# Reading an interface: a minibinder against a DUF4248 protein

The target was a DUF4248 domain-containing protein from a Porphyromonadaceae bacterium, and the sequence used may be one domain of it. The binder was a 91-residue minibinder. All structures and changes in binding were computed, not measured.

Target sequence: MKNDELPFRIRAYAFTELAQLYFIGSTPLMATKALGRWIHSTPGLRNALLAAGWRPYMKILPPKVVECFVDHLGAP

Starting binder: GLPIRRVELVLIRSKEGPGARAYDSDGNLLFIYPESPDDRPKGFEQNPRYRHLSPEEREALIVRTIERILEILRRNQERHGYEVRIRVREE

In silico complex, binder last:
């Protein structure tokens, strides 16, 4: 499938963009809610994100923050 | 929140397609996919990456997404030692 062939890369992402990669077929709002829920429910993820420079409501995630998501959740 | 000791994953079969929900041992919702039946049509239509897909292609991506959610849960189980239980539910 065309979308299955697009490799995920570590780079800056909008938070909604990353969320929609994890939750394919979700609107931006609902994907954002889902990923936000995972930050809360995944042990250690929130603290690791904060240490990497992430802050709540951050709209653009720099590559090191994206790398932190991938380290805890795997690549989308 | 409380430490996660168990995750119950509920795989959904429905006329609107496959879905998944996950709960911790206290019943707190960890995720839901799709968030609602209406979200899924909107999400595919509004996203330039996916709006051109056929119904069959959309279902394949939904199945892949559920498979990746399972991979994430197993990775977290391995890392944090919680139990994962899987149920199937018709809706």
């Amino acid at each position: 499938m065309k979308n299955d062939e697009l490799p995920f890369r570590i780079r800056a992402y909008a938070f909604t963009e990353l969320a929609q990669l994890y939750f394919i077929g979700s609107t931006p709002l609902m994907a954002t809610k889902a990923l936000g829920r995972w930050i809360h429910s995944t042990p250690g993820l929130r603290n690791a994100l904060l240490a990497a420079g992430w802050r709540p409501y951050m709209k653009i995630l720099p590559p090191k923050v994206v790398e932190c998501f991938v380290d805890h959740l795997g690549a989308p | 929140g409380l430490p996660i000791r168990r995750v119950e994953l509920v795989l959904i079969r429905s006329k609107e397609g496959p879905g998944a929900r996950a709960y911790d041992s206290d019943g707190n919702l960890l995720f839901i996919y799709p968030e609602s039946p209406d979200d899924r049509p909107k999400g595919f239509e509004q996203n330039p990456r996916y709006r051109h897909l056929s119904p069959e292609e959309r279902e394949a991506l939904i199945v892949r997404t559920i498979e990746r959610i399972l991979e994430i849960l197993r990775r977290n189980q391995e890392r944090h030692g919680y139990e994962v239980r899987i149920r199937v539910r018709e809706e």

The site on the target combined helical residues, including Met30, Arg37, Trp38, Ser41 and Val70 to Leu73, with loops at Phe23 to Thr27, Thr42 to Gly44 and Gly74 to Pro76. The binder met it mainly with its third strand, its two helices and nearby loops. Each mutant was built on the running best, initially the starting binder, and compared with it.

## 1. Leucine 29 to proline and phenylalanine 44 to tyrosine

This pair was predicted to destabilize the complex. Pro29, in a binder loop, still lay against the target's Arg37, and Tyr44, in the first helix, still covered the target's Ile24 and Gly25. The binder's Asp39 lost its packing on the target's Thr27, but the contacts otherwise changed too little to explain the result.

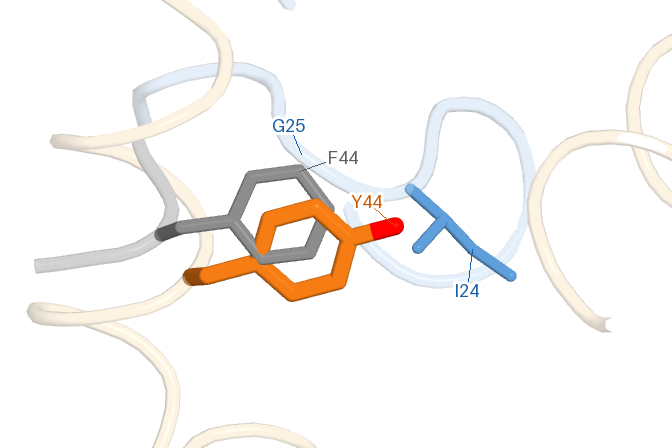
Phenylalanine 44 to tyrosine beside the target's Ile24 and Gly25, with the old side chain gray, the new one orange and target residues blue. These views use one predicted model apiece and draw its polar contacts as dashes; the text counts only contacts that most of the models share.

## 2. Histidine 52 to arginine

Predicted stability was essentially unchanged, so the starting binder remained the running best. His52, in a loop, had only grazed the target's Lys2, and arginine found no lasting partner. A side chain so far toward the edge probably had little to gain or lose.

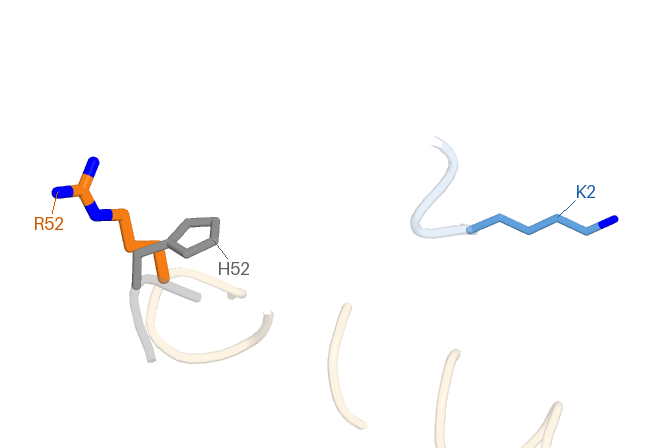
Histidine 52 to arginine near the target's Lys2.

## 3. Arginine 40 to asparagine and asparagine 76 to tyrosine

Together these were predicted to destabilize the complex. Position 40, in the first helix, stayed marginal. In the second helix, Tyr76 packed against the target's Thr42 and His72, where asparagine had only brushed Thr42. However, the binder's His80 left the target's Pro43, so the larger ring may have gained contact at a neighbor's expense.

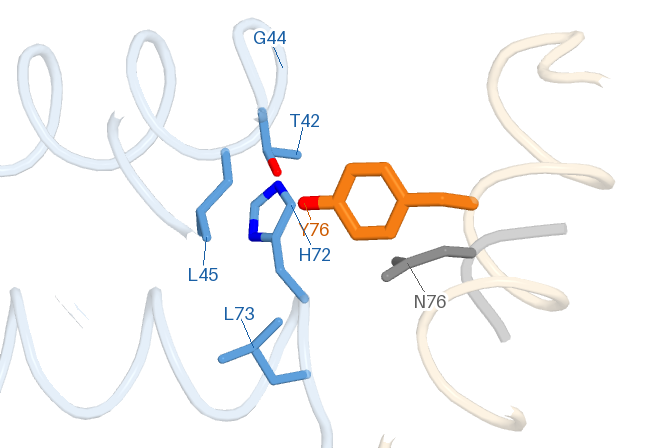
Asparagine 76 to tyrosine among the target's Thr42, His72 and Leu73.

## 4. Leucine 30 to proline and isoleucine 72 to lysine

The prediction was a destabilized complex. Pro30 kept leucine's contact with the target's Ser41. Lys72, in the second helix, kept isoleucine's packing on the target's Trp38 and Leu73 and bonded to the backbone of its Ala75, while the binder's Arg68 lost its own bond there. Proline lacks a backbone NH and may have disturbed the third strand, though its effect was not isolated.

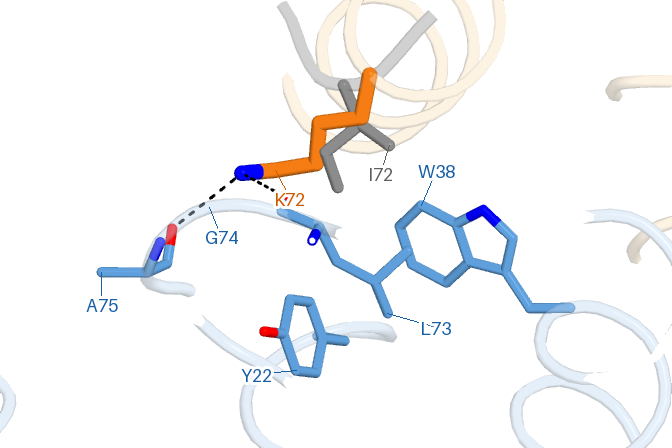
Isoleucine 72 to lysine with the target's Trp38, Leu73 and Ala75.

## 5. Phenylalanine 44 to proline and arginine 79 to glutamine

This mutant was predicted to destabilize the complex severely, and it could not be placed reliably on the target. Phe44 had covered the target's Ile24 and Gly25, and Arg79 had reached from the second helix to the backbone of the target's Asp71. Proline can distort a helix, and glutamine is shorter than arginine and neutral, so either could have been responsible.

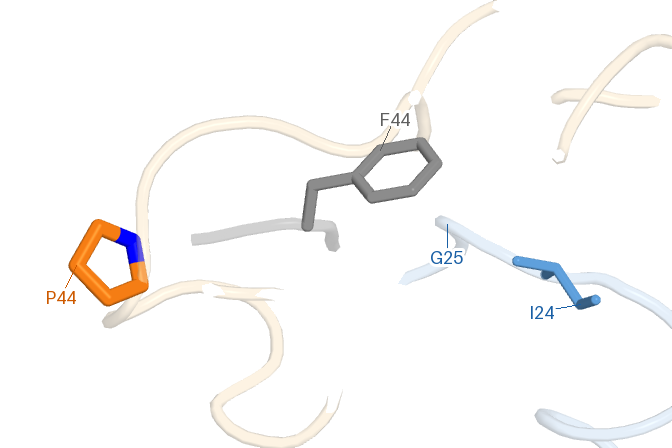
Phenylalanine 44 to proline by the target's Ile24 and Gly25, with the mutant laid onto the earlier design's pose.

## 6. Tyrosine 33 to proline and arginine 75 to phenylalanine

A large destabilization was predicted, again without a dependable binding mode. Tyr33, on the third strand, had packed against the target's Phe23 and Ile24 and hydrogen-bonded to the Ile24 backbone. The binder's Arg75 had bonded to the backbone of the target's Asp71. Neither new side chain can donate a hydrogen bond, and proline also suits strands poorly.

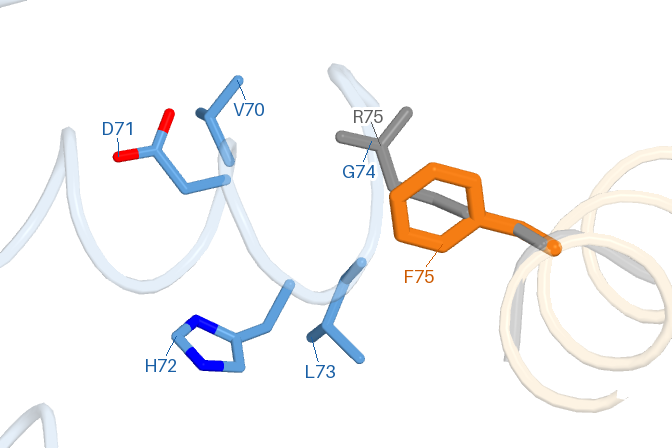
Arginine 75 to phenylalanine beside the target's Val70 to Gly74.

## 7. Leucine 30 to isoleucine, glutamate 35 to glutamine and phenylalanine 44 to leucine

These three were predicted to destabilize the complex. Ile30 lost leucine's packing on the target's Ser41. Gln35, in a loop, lay against the target's Met30 and Ala34 but, being neutral, gave up the salt bridge to its Arg37. Leu44 held the target's Gly25 but no longer covered Ile24. Each conservative substitution thus removed something, and the losses may have added up.

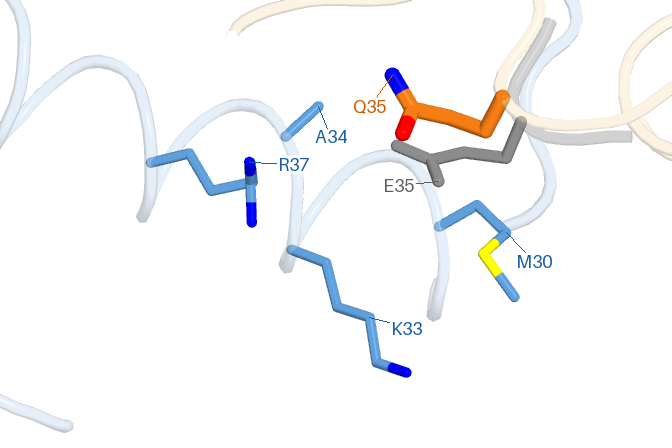
Glutamate 35 to glutamine among the target's Met30, Lys33, Ala34 and Arg37.

## 8. Glutamate 35 to lysine, phenylalanine 44 to leucine and histidine 80 to arginine

This combination was predicted to destabilize the complex greatly, leaving no trustworthy pose. Lys35 put a positive charge where glutamate had paired with the target's Arg37, close to its Lys33, so repulsion was a plausible cause. The mutant also removed the rings that had rested on the target's Ile24 (from Phe44) and Pro43 (from His80).

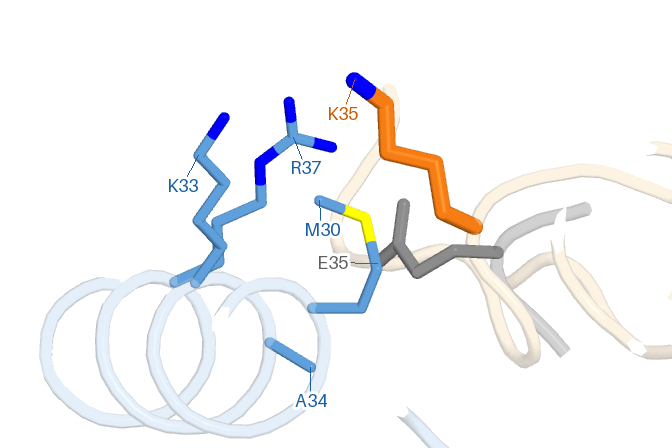
Glutamate 35 to lysine near the target's Lys33 and Arg37.

## 9. Phenylalanine 44 to glutamine, glutamine 46 to serine and leucine 61 to methionine

The complex was predicted to be destabilized. Polar Gln44 lay on the target's Thr27 instead of Ile24 and Gly25, and Ser46 remained peripheral. Met61, in the second helix, kept the target's Ile24 but lost its Met1. The binder shifted, and its Glu35 lost the salt bridge to the target's Arg37. Losing the ring at 44 may have let it slide.

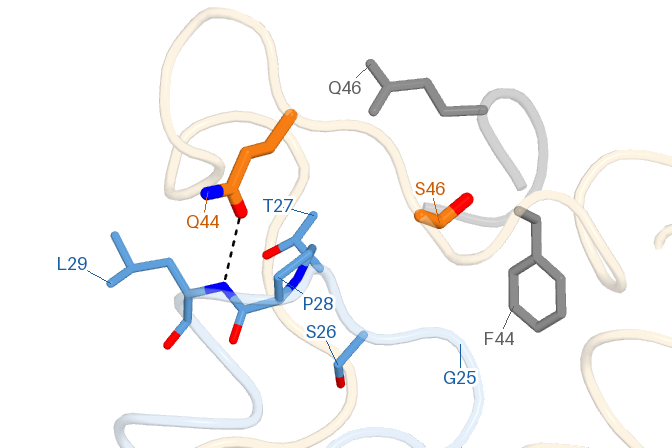
Phenylalanine 44 to glutamine and glutamine 46 to serine by the target's Gly25 to Pro28, with the old binder laid onto the new pose.

## 10. Arginine 49 to histidine

No appreciable change in stability was predicted, and the substitution was not kept. Arg49, in a loop, had only skimmed the target's Asn3, Leu6 and Leu21, and histidine made no persistent contact. Like position 52, this one seemed to contribute little.

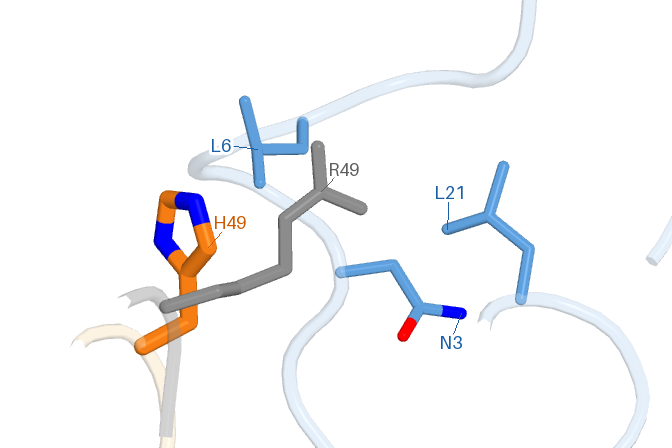
Arginine 49 to histidine near the target's Asn3, Leu6 and Leu21.

## 11. Phenylalanine 31 to tyrosine, histidine 80 to phenylalanine and tyrosine 82 to tryptophan

This set was predicted to stabilize the complex and became the running best. Tyr31, on the third strand, kept the ring contact with the target's Trp38, added packing on its Ser41 and used the new hydroxyl to bond to its Thr42. Phe80 stayed on the target's Pro43, joined by Trp82 from a loop position that had lacked a steady partner. Aromatic faces pack well on proline, which may have helped, but the credit belonged to the three together.

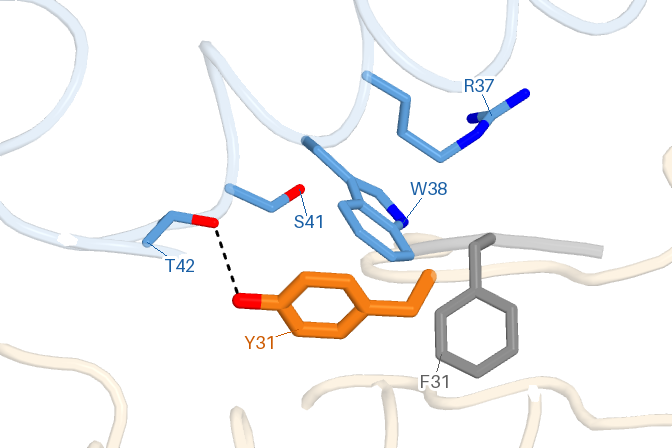
Phenylalanine 31 to tyrosine with the target's Trp38, Ser41 and Thr42.

## 12. Leucine 61 to isoleucine and isoleucine 72 to arginine

The pair was predicted to stabilize the complex further, and both were carried into the new running best. Ile61 packed on the target's Ile24, as leucine had. Arg72 kept the target's Trp38 and Leu73, reached its Tyr22, and hydrogen-bonded to the backbone of its Leu73 and Ala75. Meanwhile the binder's Tyr31 moved from the target's Trp38 to Phe23.

Arginine combines a greasy stem with a tip rich in donors, which plausibly suited a hydrophobic patch bordered by backbone carbonyls. Lysine here had accompanied a predicted loss in mutant 4, but alongside a proline, so the two could not be compared cleanly.

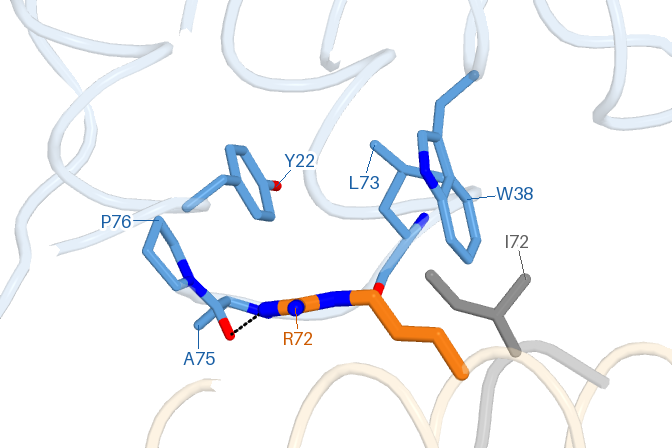
Isoleucine 72 to arginine among the target's Tyr22, Trp38, Leu73 and Ala75.

## 13. Isoleucine 32 to valine, glutamine 46 to methionine and arginine 75 to methionine

These substitutions were predicted to destabilize the complex sharply. Val32, on the third strand, packed on the target's Arg37, and Met46 added the target's Thr27 to an existing contact with Pro28. Met75, however, could not replace arginine's hydrogen bond to the target's Asp71 backbone and merely brushed its His72. That was the most obvious loss, echoing mutant 6, although Arg75 was never changed alone.

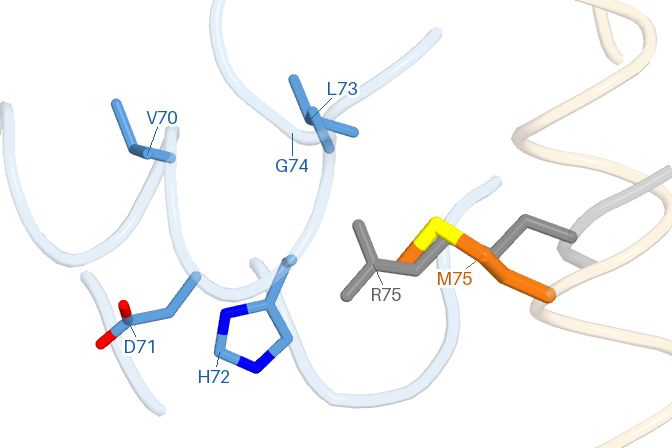
Arginine 75 to methionine beside the target's Asp71 and His72.

## 14. Leucine 29 to tyrosine, glycine 43 to leucine and asparagine 76 to tyrosine

Here too the complex was predicted to be strongly destabilized. Tyr29 exchanged packing on the target's Arg37 for a backbone hydrogen bond. Leu43, in the first helix, pressed on the target's Gly25 to Thr27, which glycine had scarcely touched, and Tyr76 engaged the target's Thr42 and His72. The binder's Gln46 and Asn47 lost the target's Pro28 and Gln20, respectively, so the added bulk may have pried that region away.

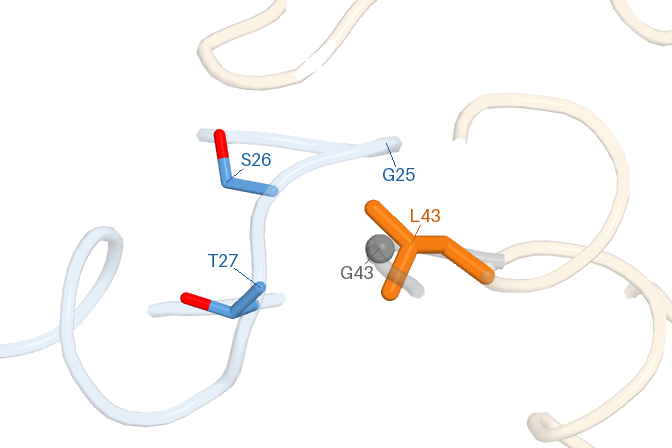
Glycine 43 to leucine against the target's Gly25, Ser26 and Thr27.

## 15. Aspartate 39 to glutamate, glycine 43 to isoleucine and phenylalanine 80 to tyrosine

The predicted destabilization was large, and no convincing pose emerged. Asp39 and Gly43 had both sat lightly against the target loop around Gly25 and Thr27, while Phe80 had rested on the target's Pro43. All three replacements were larger. Taken with mutant 14, this suggested little room at binder position 43, without proving it.

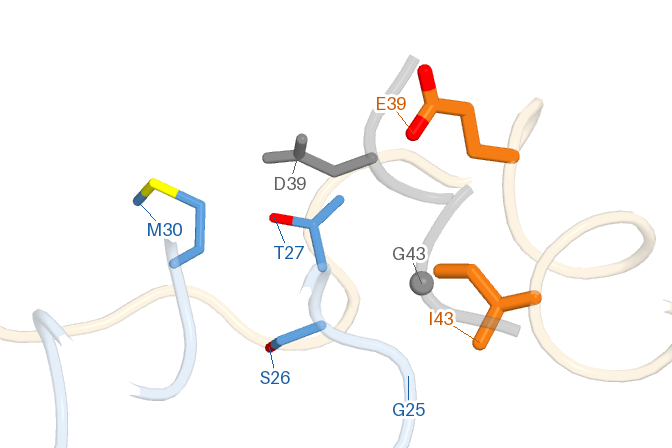
Glycine 43 to isoleucine and aspartate 39 to glutamate near the target's Gly25 to Thr27 and Met30.

## 16. Arginine 5 to phenylalanine

This single substitution was predicted to stabilize the complex, and the mutant became the running best. Arg5, in a loop, had only grazed the target's Ser41, whereas Phe5 packed on its Trp38, Ser41, Thr42 and Pro43. A rigid nonpolar ring probably suited the surface between tryptophan and proline better than a flexible, charged chain. The binder also shifted: its Asp24 gained a hydrogen bond to the target's Ser41, while its Phe44 left the target's Ile24.

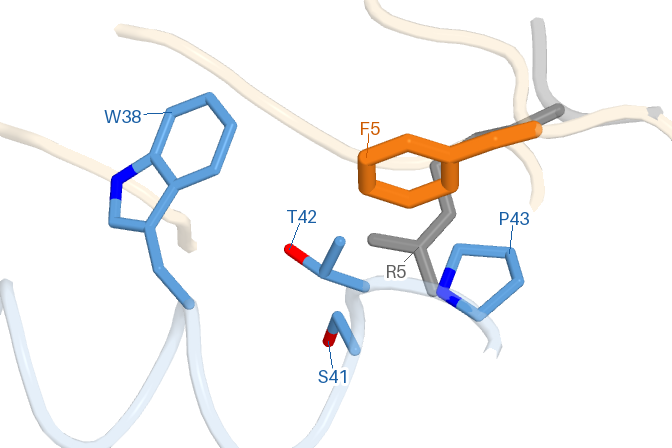
Arginine 5 to phenylalanine with the target's Trp38, Ser41, Thr42 and Pro43, the old binder laid onto the new pose.

## 17. Leucine 29 to tyrosine and asparagine 47 to serine

The two were predicted to destabilize the complex markedly. Tyr29 made only slight contact with the target's Arg37, where leucine had packed, and Ser47, in a loop, lost a faint contact with the target's Gln20. The binder moved, and its Phe5 came off the target's Trp38, Ser41 and Thr42. Modest local changes thus appeared to undo a contact elsewhere.

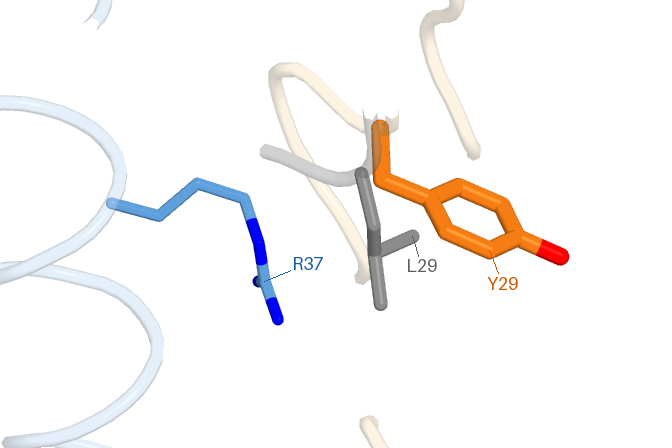
Leucine 29 to tyrosine beside the target's Arg37.

## 18. Aspartate 24 to leucine

On its own, this was predicted to destabilize the complex heavily. Asp24, on the second strand, had hydrogen-bonded to the target's Ser41. Leucine, similar in shape but nonpolar, found no stable partner. The pose shifted and the binder's Phe5 lost the target's Trp38 and Thr42, suggesting that the aspartate had helped hold the ring in place.

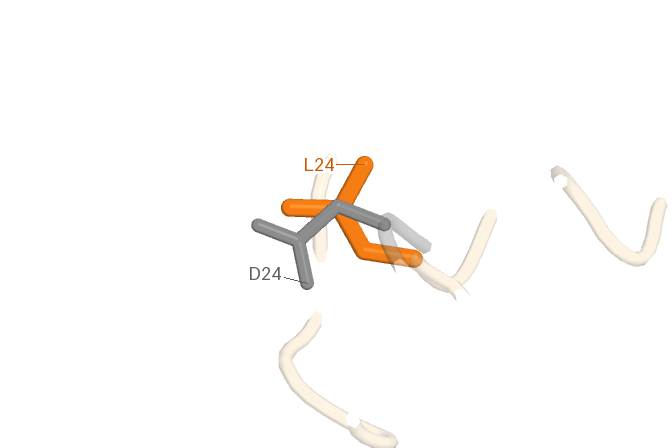
Aspartate 24 to leucine, with the old binder laid onto the new pose and no target residue close enough to be drawn.

## 19. Leucine 73 to proline

A large destabilization was predicted for this substitution. The binder's Leu73 had packed on the target's Trp38, and proline did not. Ile62 and Thr65, on the same binder helix, also lost the target's Gly25 and Ile24, respectively. Proline breaks a helix's backbone hydrogen bonding, so it probably disturbed the helix as well as removing a hydrophobic contact.

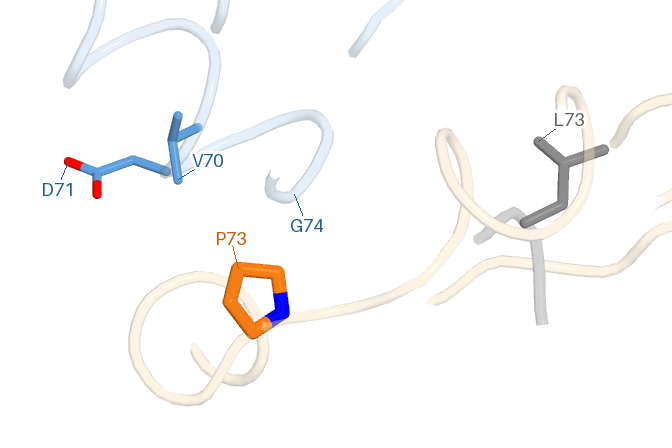
Leucine 73 to proline near the target's Val70, Asp71 and Gly74, with the old binder laid onto the new pose.

## What this target asks of a binder

The best design was mutant 16, whose complex was confidently modelled and predicted to be far more stable than the starting one. It carried Phe5, Tyr31, Ile61, Arg72, Phe80 and Trp82.

Final binder: GLPIFRVELVLIRSKEGPGARAYDSDGNLLYIYPESPDDRPKGFEQNPRYRHLSPEEREAIIVRTIERILERLRRNQERFGWEVRIRVREE

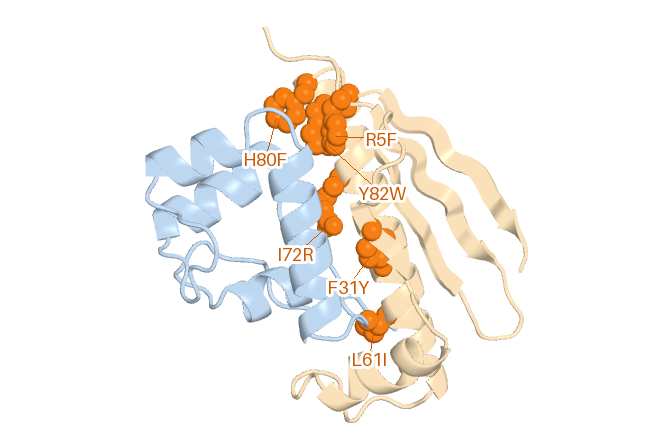
The final complex, with the target pale blue, the binder pale orange and side chains that differ from the start as orange spheres.

The predictions favored hydrophobic cover for two patches. The target's Trp38 to Pro43 was met by the binder's aromatic Phe5 and Trp82 and by Leu2, Leu30 and Leu73, with Leu29 on the adjacent target Arg37. The target's Phe23 to Gly25 was met by the binder's Tyr31, Tyr33, Phe44, Tyr50, Ile61, Ile62, Thr65 and Ile69.

They also favored well-placed polar groups: binder Asp24 for the target's Ser41, and donors at binder Asn76 and Arg79 for the target backbone from Asp71 to Leu73. Nearby, the binder's Arg72 ended up against the target's Tyr22 and Gly74, and its Phe80 against the target's His72. The clearest evidence came from the single substitutions at binder positions 5, 24 and 73.

The predictions disfavored proline in the binder's interface helices and strand, and leucine in place of its Asp24. Less certainly, because these changes came in groups, they disfavored bulk at binder position 43, tyrosine at 29 or 76, and replacing Glu35, Phe44 or Arg75. Throughout, a new contact was worth judging together with whatever it displaced.